User: The target is a signal recognition particle sequence from Pannonibacter, possibly a single domain: MRLFRVCLIVAGAMTAGAGAHAQGALDSMRKAQQLADVLGSEAACGLTYDQEAISAYIDKAIPADDMSFTSNLNMFVSATEFQLQGMSTSAKTAHCTQVRRVAKSFGFLKG

The starting minibinder is: SEEDREAFVRNAAREVEAAEKEVARRRGSGRRGSSPLSPESVEILEIYMTYFRVLEKRGYKDKPLLRELLSRMEAVLA

Here is the predicted structure of the unmutated complex.
Amino acid sequence: MRLFRVCLIVAGAMTAGAGAHAQGALDSMRKAQQLADVLGSEAACGLTYDQEAISAYIDKAIPADDMSFTSNLNMFVSATEFQLQGMSTSAKTAHCTQVRRVAKSFGFLKG
Amino acid sequence: SEEDREAFVRNAAREVEAAEKEVARRRGSGRRGSSPLSPESVEILEIYMTYFRVLEKRGYKDKPLLRELLSRMEAVLA
């Protein structure tokens, strides 16, 4: 169907602006989720991350004008830490094995 | 108190349910006087709702974190 409906006219003007802003926020949130899974596992997995490497990753990956990244990251880290408290020993071992690999690929592990 | 935290979680669950219904109504259409939600905004909201449900299922009751999560969802819906 190639006919444009009335919704296209209204959505086009409003959705275009909102869509551009929403895309940046979604990208920021996805990065916060990924980072929170890794950072929230540090203590439970017995890892010690290089804090300068974490800062450098954020500076490179997150736009300076992203006002919501830190808040989302903090929420997601807290959620990750809580979920790990309920994890069995074997599940935690499997999780931490993968987290160690990911943290290394991000450059957060010293050595 | 524990009763207060449990009541807060129940109220938060009702707010999340209302947000789910609003997302369904506004997904891809603004015909009924509401601004349509972009696909990106829908995904953002679904991520927040997923975090809430996981936390709720596991018995999480920390009010400040849950309050911030709800506030973020409200901001996207505004």

Where do they meet?

Model: On a helical target surface spanning His21 to Gln33 and Ser68 to Phe82, where hydrophobic Leu26, Met29, Met75, Phe76 and Phe82 lie among polar residues. All structures and binding outcomes here are computed predictions, not assay results.

User: Is predicted binding diminished by changing the binder's arginine 5 to glutamine and valine 54 to phenylalanine?

Model: No, it is enhanced, and this mutant becomes the parent sequence. In helix 2, Val54 touched target Gln83, whereas Phe54 lies against Met75, Ser78, Ala79 and Phe82, a largely nonpolar patch suited to a ring. Gln5, in helix 1, grazes target Met75. The pose also shifts: binder Asp4 and Phe8 gain contacts while Tyr48 and Tyr51 lose some, so neither substitution earns sole credit.

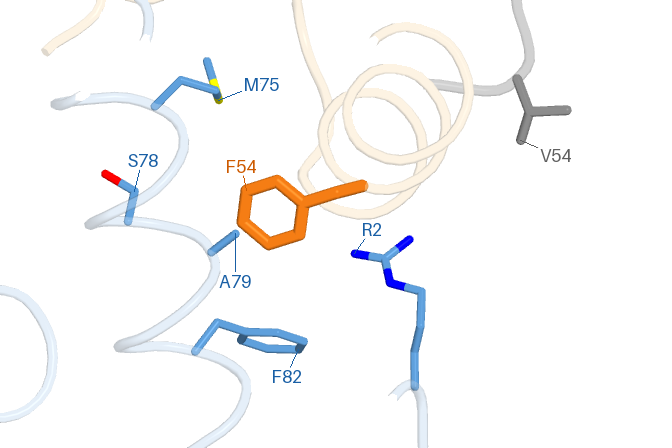
Valine 54 to phenylalanine near target Met75, Ser78, Ala79 and Phe82, with the old side chain gray, the new orange and target residues blue. Only one of the repeated predictions is pictured each time, with dashes for its possible hydrogen bonds; some don't hold up in repeat predictions, and the text doesn't count them.

User: Is binding impaired by alanine 7 to tryptophan with isoleucine 44 to valine?

Model: Yes, it is predicted to be impaired. Binder position 7 only brushes target Ser71 either way. In helix 2, the shorter Val44 keeps target Ala25, Leu26 and Met29 but loses Ala22. Hydrogen bonds from binder Asn11 to target Asn72 and binder Arg14 to target Ser68 also disappear.

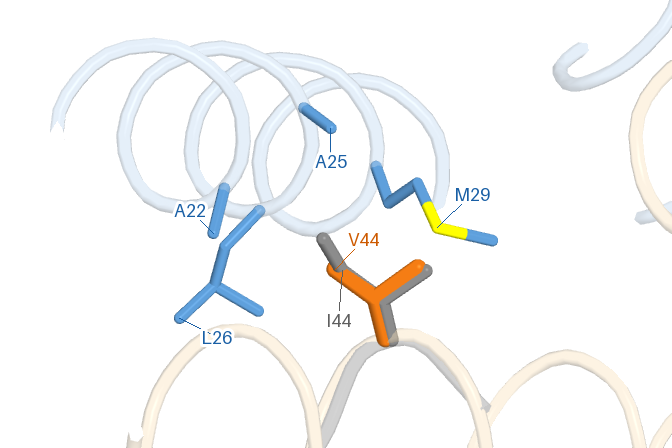
Isoleucine 44 to valine beside target Ala22, Ala25, Leu26 and Met29.

User: If we introduce phenylalanine 8 to leucine and isoleucine 44 to leucine, should we expect improvement?

Model: No, expect a decline. Phe8, in helix 1, rests on target Asn72, Met75 and Phe76, while Leu8 just skims Asn72. Leu44, the same size as isoleucine but differently branched, loses target Ala22 and Leu26. Binder Asn11 loses its hydrogen bonds too.

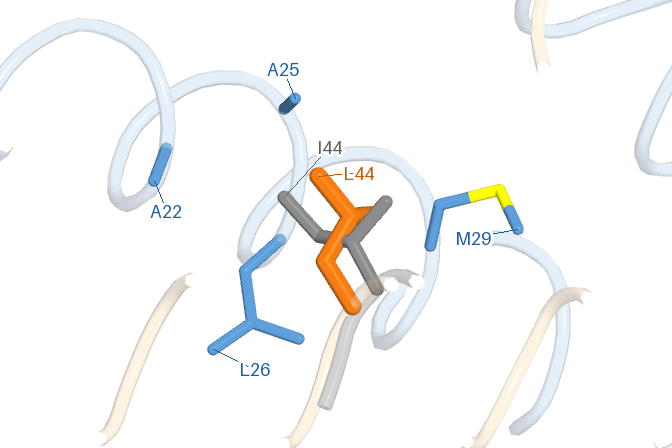
Isoleucine 44 to leucine beside target Ala22, Ala25, Leu26 and Met29.

User: What does isoleucine 47 to methionine with tyrosine 51 to valine do to affinity?

Model: It sharply reduces predicted affinity. In helix 2, Met47 keeps target Met29 and Gln33 and adds Phe76. Val51 retains target Phe76 but trades Ala79 for Met75, which binder Phe54 loses. A small valine may fill the aromatic ring's space poorly, though either substitution could be responsible.

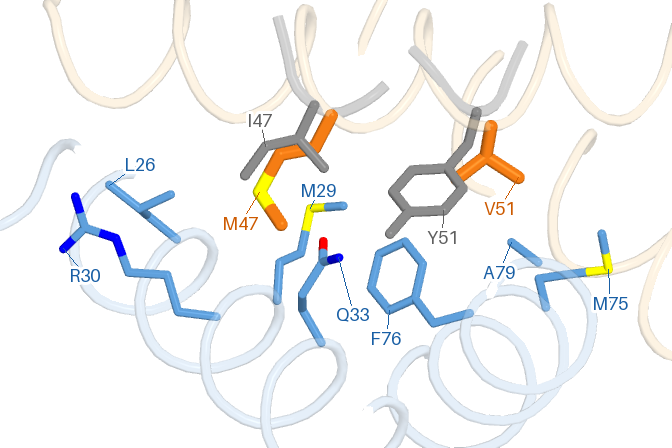
Isoleucine 47 to methionine and tyrosine 51 to valine near target Met29, Gln33, Met75, Phe76 and Ala79.

User: How does binding shift, if at all, with isoleucine 44 to phenylalanine and threonine 50 to isoleucine?

Model: It shifts downward in the prediction. Binder position 50 makes no lasting contact either way. Phe44 loses target Ala22, the pose moves, and binder Asn11 lets go of target Ser68, Ser71 and Asn72. Valine, leucine and phenylalanine all miss Ala22, suggesting that isoleucine's shape fits best.

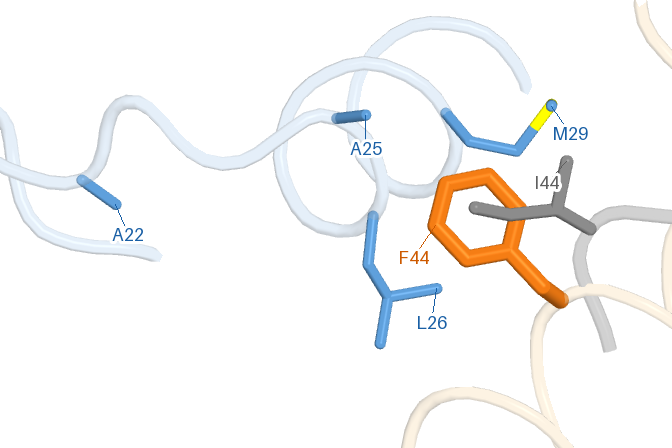
Isoleucine 44 to phenylalanine beside target Ala22, Ala25, Leu26 and Met29.

User: Is binding diminished in the mutant with arginine 14 to alanine and tyrosine 51 to phenylalanine?

Model: Yes, predicted binding is diminished. Ala14, in helix 1, cannot make arginine's hydrogen bond to target Ser68, and binder Asn11 loses its bond to target Asn72. Phe51 still covers target Phe76 and Ala79, so the visible losses are polar.

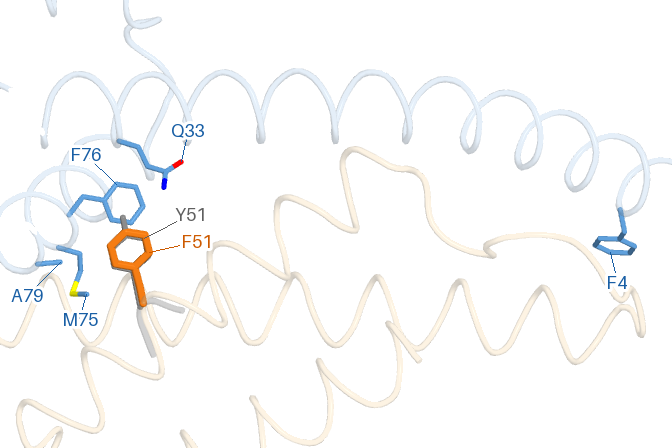
Tyrosine 51 to phenylalanine near target Gln33, Phe76 and Ala79.

User: Do aspartate 4 to glutamate and phenylalanine 54 to arginine impair binding?

Model: Yes, severely, according to the prediction. Glu4 preserves the hydrogen bond to target Asn74. Arg54, however, gives up the ring's packing and only grazes target Ala79 and Gln83. A charge probably suits this nonpolar patch poorly, and a new hydrogen bond from binder Arg58 to target Ser78 does not compensate.

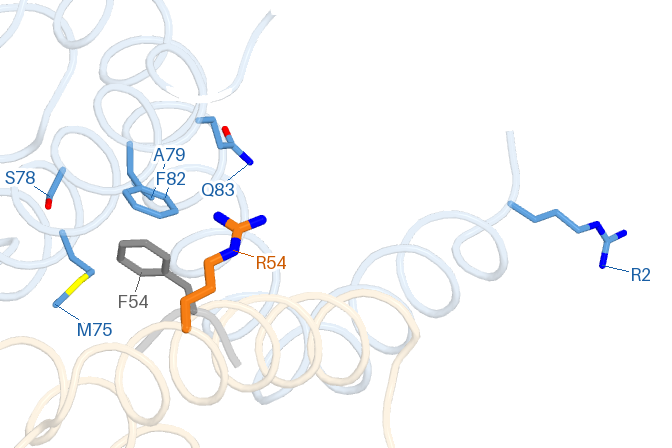
Phenylalanine 54 to arginine near target Met75, Ser78, Ala79, Phe82 and Gln83.

User: Should we expect improvement from glutamate 43 to proline with tyrosine 51 to phenylalanine?

Model: No, a decline is expected. Pro43 still touches target Leu26 but loses the salt bridge to Arg30, and proline may strain helix 2. Phe51 again keeps its packing. Both mutants lacking the tyrosine hydroxyl fare worse, but neither isolates it.

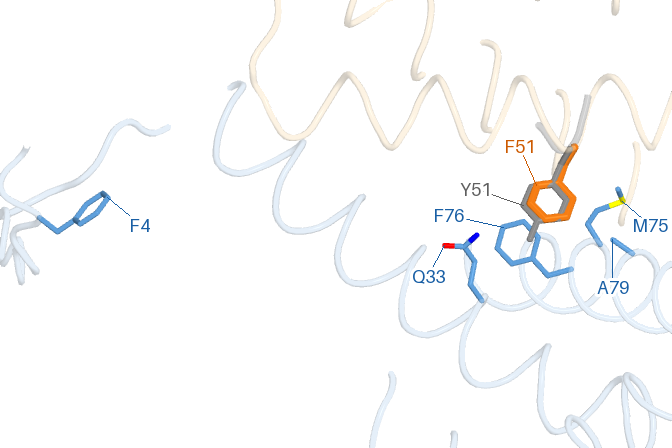
Tyrosine 51 to phenylalanine near target Gln33, Phe76 and Ala79.

User: What happens to affinity with arginine 14 to glutamate and glutamate 43 to tryptophan?

Model: Predicted affinity falls steeply. The parent sequence uses these positions to reach target Ser68, Leu26 and Arg30. The mutant has no reliable modelled placement, so contacts cannot show whether the reversed charge or the bulky ring is at fault.

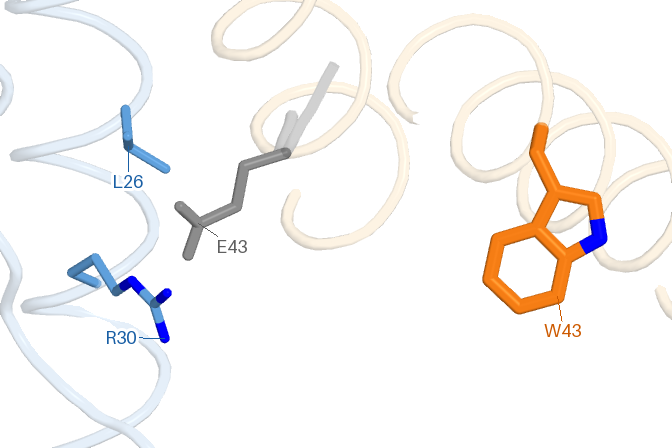
Glutamate 43 to tryptophan, laid onto the parent sequence's pose beside target Leu26 and Arg30.

User: Does binding shift with threonine 50 to valine and arginine 58 to tyrosine?

Model: It is predicted to shift downward. Val50, like threonine, makes no stable contact. Arg58, in helix 2, lies against target Phe82, but Tyr58 does not, perhaps because it is less flexible. Binder Arg14 also loses target Ser68, and binder Phe54 loses target Ser78.

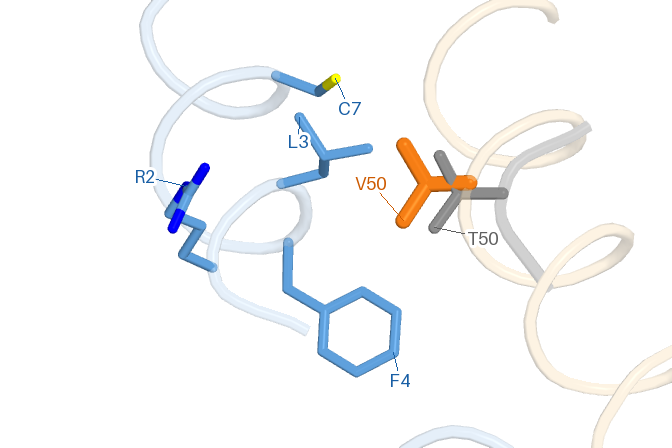
Threonine 50 to valine, shown with target Arg2, Leu3, Phe4 and Cys7.

User: Is binding diminished by glutamate 43 to lysine with threonine 50 to serine?

Model: No, predicted binding is about the same, and the parent sequence stays. Ser50 remains uninvolved. Lys43 loses the salt bridge to target Arg30 but still packs against Leu26. The bridge therefore looks dispensable, and its loss alone is unlikely to explain the proline or tryptophan mutants.

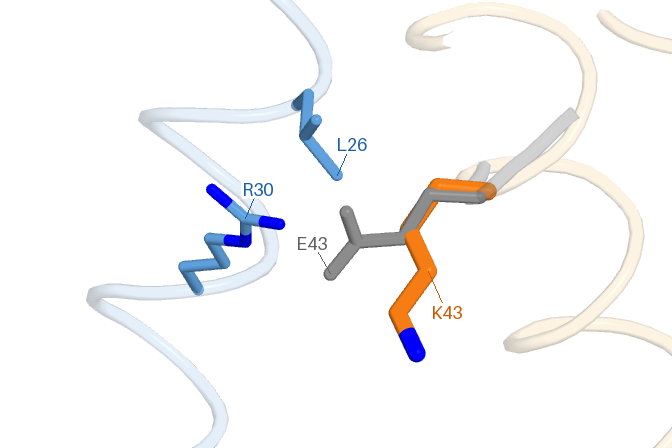
Glutamate 43 to lysine beside target Leu26 and Arg30.

User: Is binding impaired by alanine 18 to arginine with proline 36 to lysine?

Model: Not at all; predicted binding is enhanced, and this mutant becomes the parent sequence. Ala18, in helix 1, had no lasting contact, whereas the long Arg18 packs against target His21 and hydrogen bonds to it. Binder loop position 36 stays out of contact. Arg18 is the likelier contributor, though it is not tested alone.

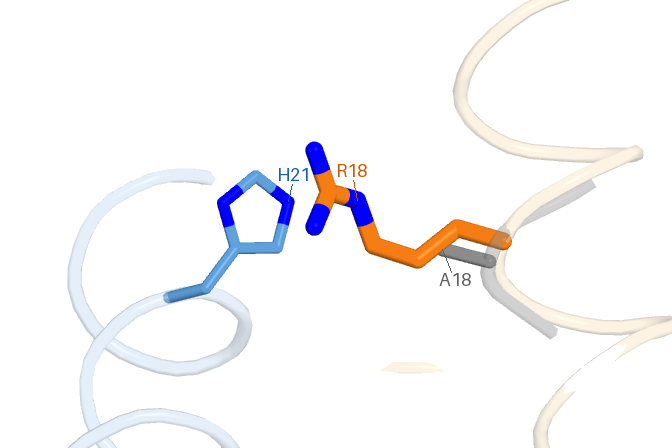
Alanine 18 to arginine beside target His21.

User: If we introduce serine 29 to alanine and serine 41 to threonine, should the binder improve?

Model: No, expect no meaningful change, so neither substitution is kept. Binder position 29, in helix 1, makes no regular contact, and position 41, in helix 2, only brushes target Ala22 either way. Binder Ile47 gains target Phe76 without evident benefit.

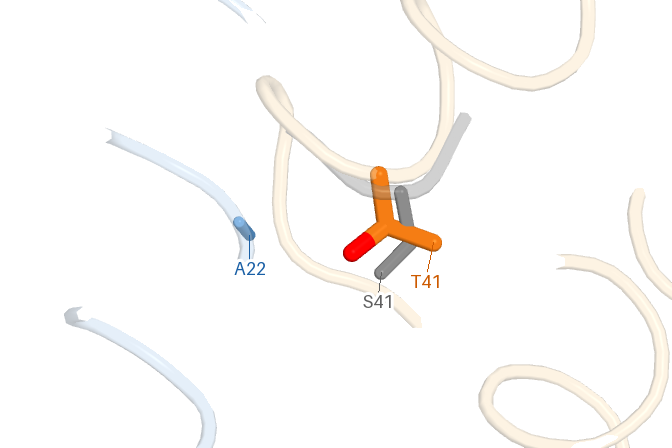
Serine 41 to threonine beside target Ala22.

User: What does phenylalanine 8 to leucine with serine 29 to alanine do to affinity?

Model: It reduces predicted affinity. Leu8 keeps target Met75 but loses Asn72 and Phe76, and binder Leu55 slips off target Met75. Ala29 makes no contact and appeared harmless in the previous mutant, which points to the missing ring.

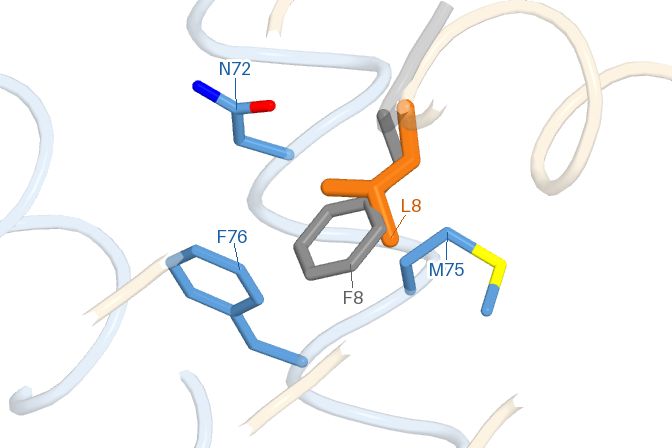
Phenylalanine 8 to leucine near target Asn72, Met75 and Phe76.

User: How does binding shift with glutamate 43 to aspartate and leucine 55 to aspartate?

Model: Downward, by prediction. Asp43 retains both target Leu26 and the Arg30 salt bridge. In helix 2, Leu55 packed against target Met75, which Asp55 scarcely reaches, and binder Phe54 loses that methionine too. A short, charged side chain is probably a poor partner for it.

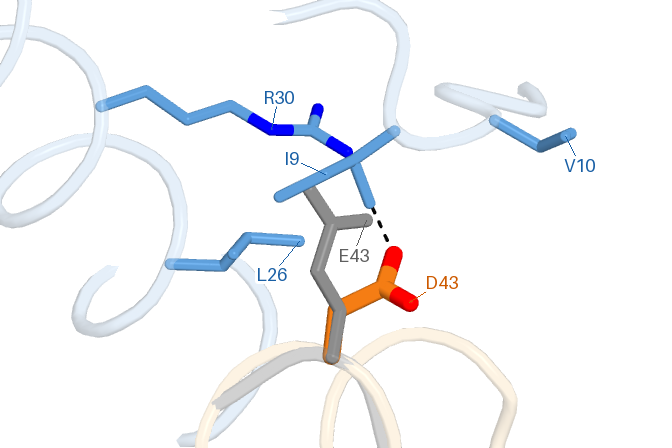
Glutamate 43 to aspartate near target Leu26 and Arg30, with the old binder laid onto the new pose.

User: Is binding diminished by alanine 7 to leucine with phenylalanine 8 to leucine?

Model: Yes, it is predicted to be diminished. Leu7 packs against target Ser71, which alanine only brushed, but Leu8 again loses target Asn72 and Phe76. Every mutant with Leu8 declines, suggesting that leucine cannot span the surface the ring covers.

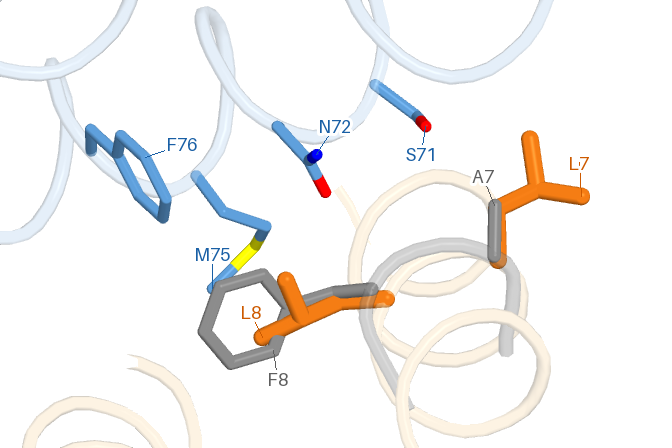
Alanine 7 to leucine and phenylalanine 8 to leucine near target Ser71, Asn72, Met75 and Phe76.

User: Which design is best overall?

Model: The one carrying arginine 5 to glutamine, alanine 18 to arginine, proline 36 to lysine and valine 54 to phenylalanine. It is predicted to bind better than the starting design, with a confidently modelled interface: SEEDQEAFVRNAAREVERAEKEVARRRGSGRRGSSKLSPESVEILEIYMTYFRFLEKRGYKDKPLLRELLSRMEAVLA

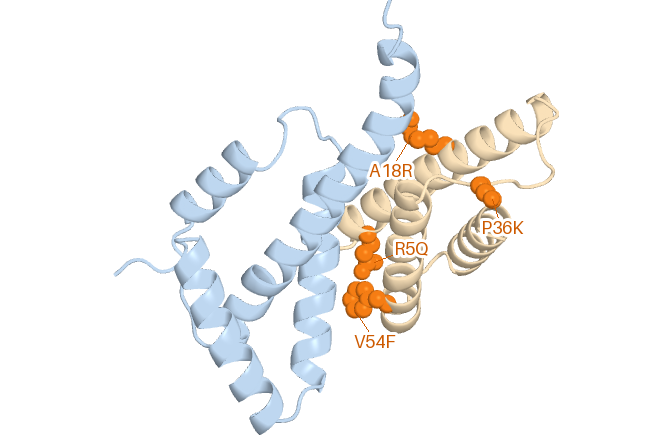
The final complex, with the target pale blue, the binder pale orange and side chains that differ from the start as orange spheres.

User: What does this target want from a binder?

Model: The predictions favor a hydrophobic center, though paired substitutions make individual roles inferences. Binder Phe8, Tyr51 and Phe54 supply aromatic rings over the target's Met75, Phe76, Ala79 and Phe82 patch, with binder Leu55 also covering Met75. Binder Ile44 and Ile47 meet the target stretch around Met29, with isoleucine's branched shape preferred at 44.

Around that center, they favor hydrogen-bonding side chains: binder Asp4 for target Asn74, Asn11 for target Ser71 and Asn72, Arg14 for target Ser68, and Glu15 and Arg18 for target His21. In the final model, binder Tyr51 also hydrogen bonds to target Gln33, while the salt bridge from binder Glu43 seems optional.

The predictions argue against charges at binder positions 54 and 55, smaller side chains at 8 and 51, reshaping 44, replacing Arg14 or Arg58, and proline or tryptophan at 43.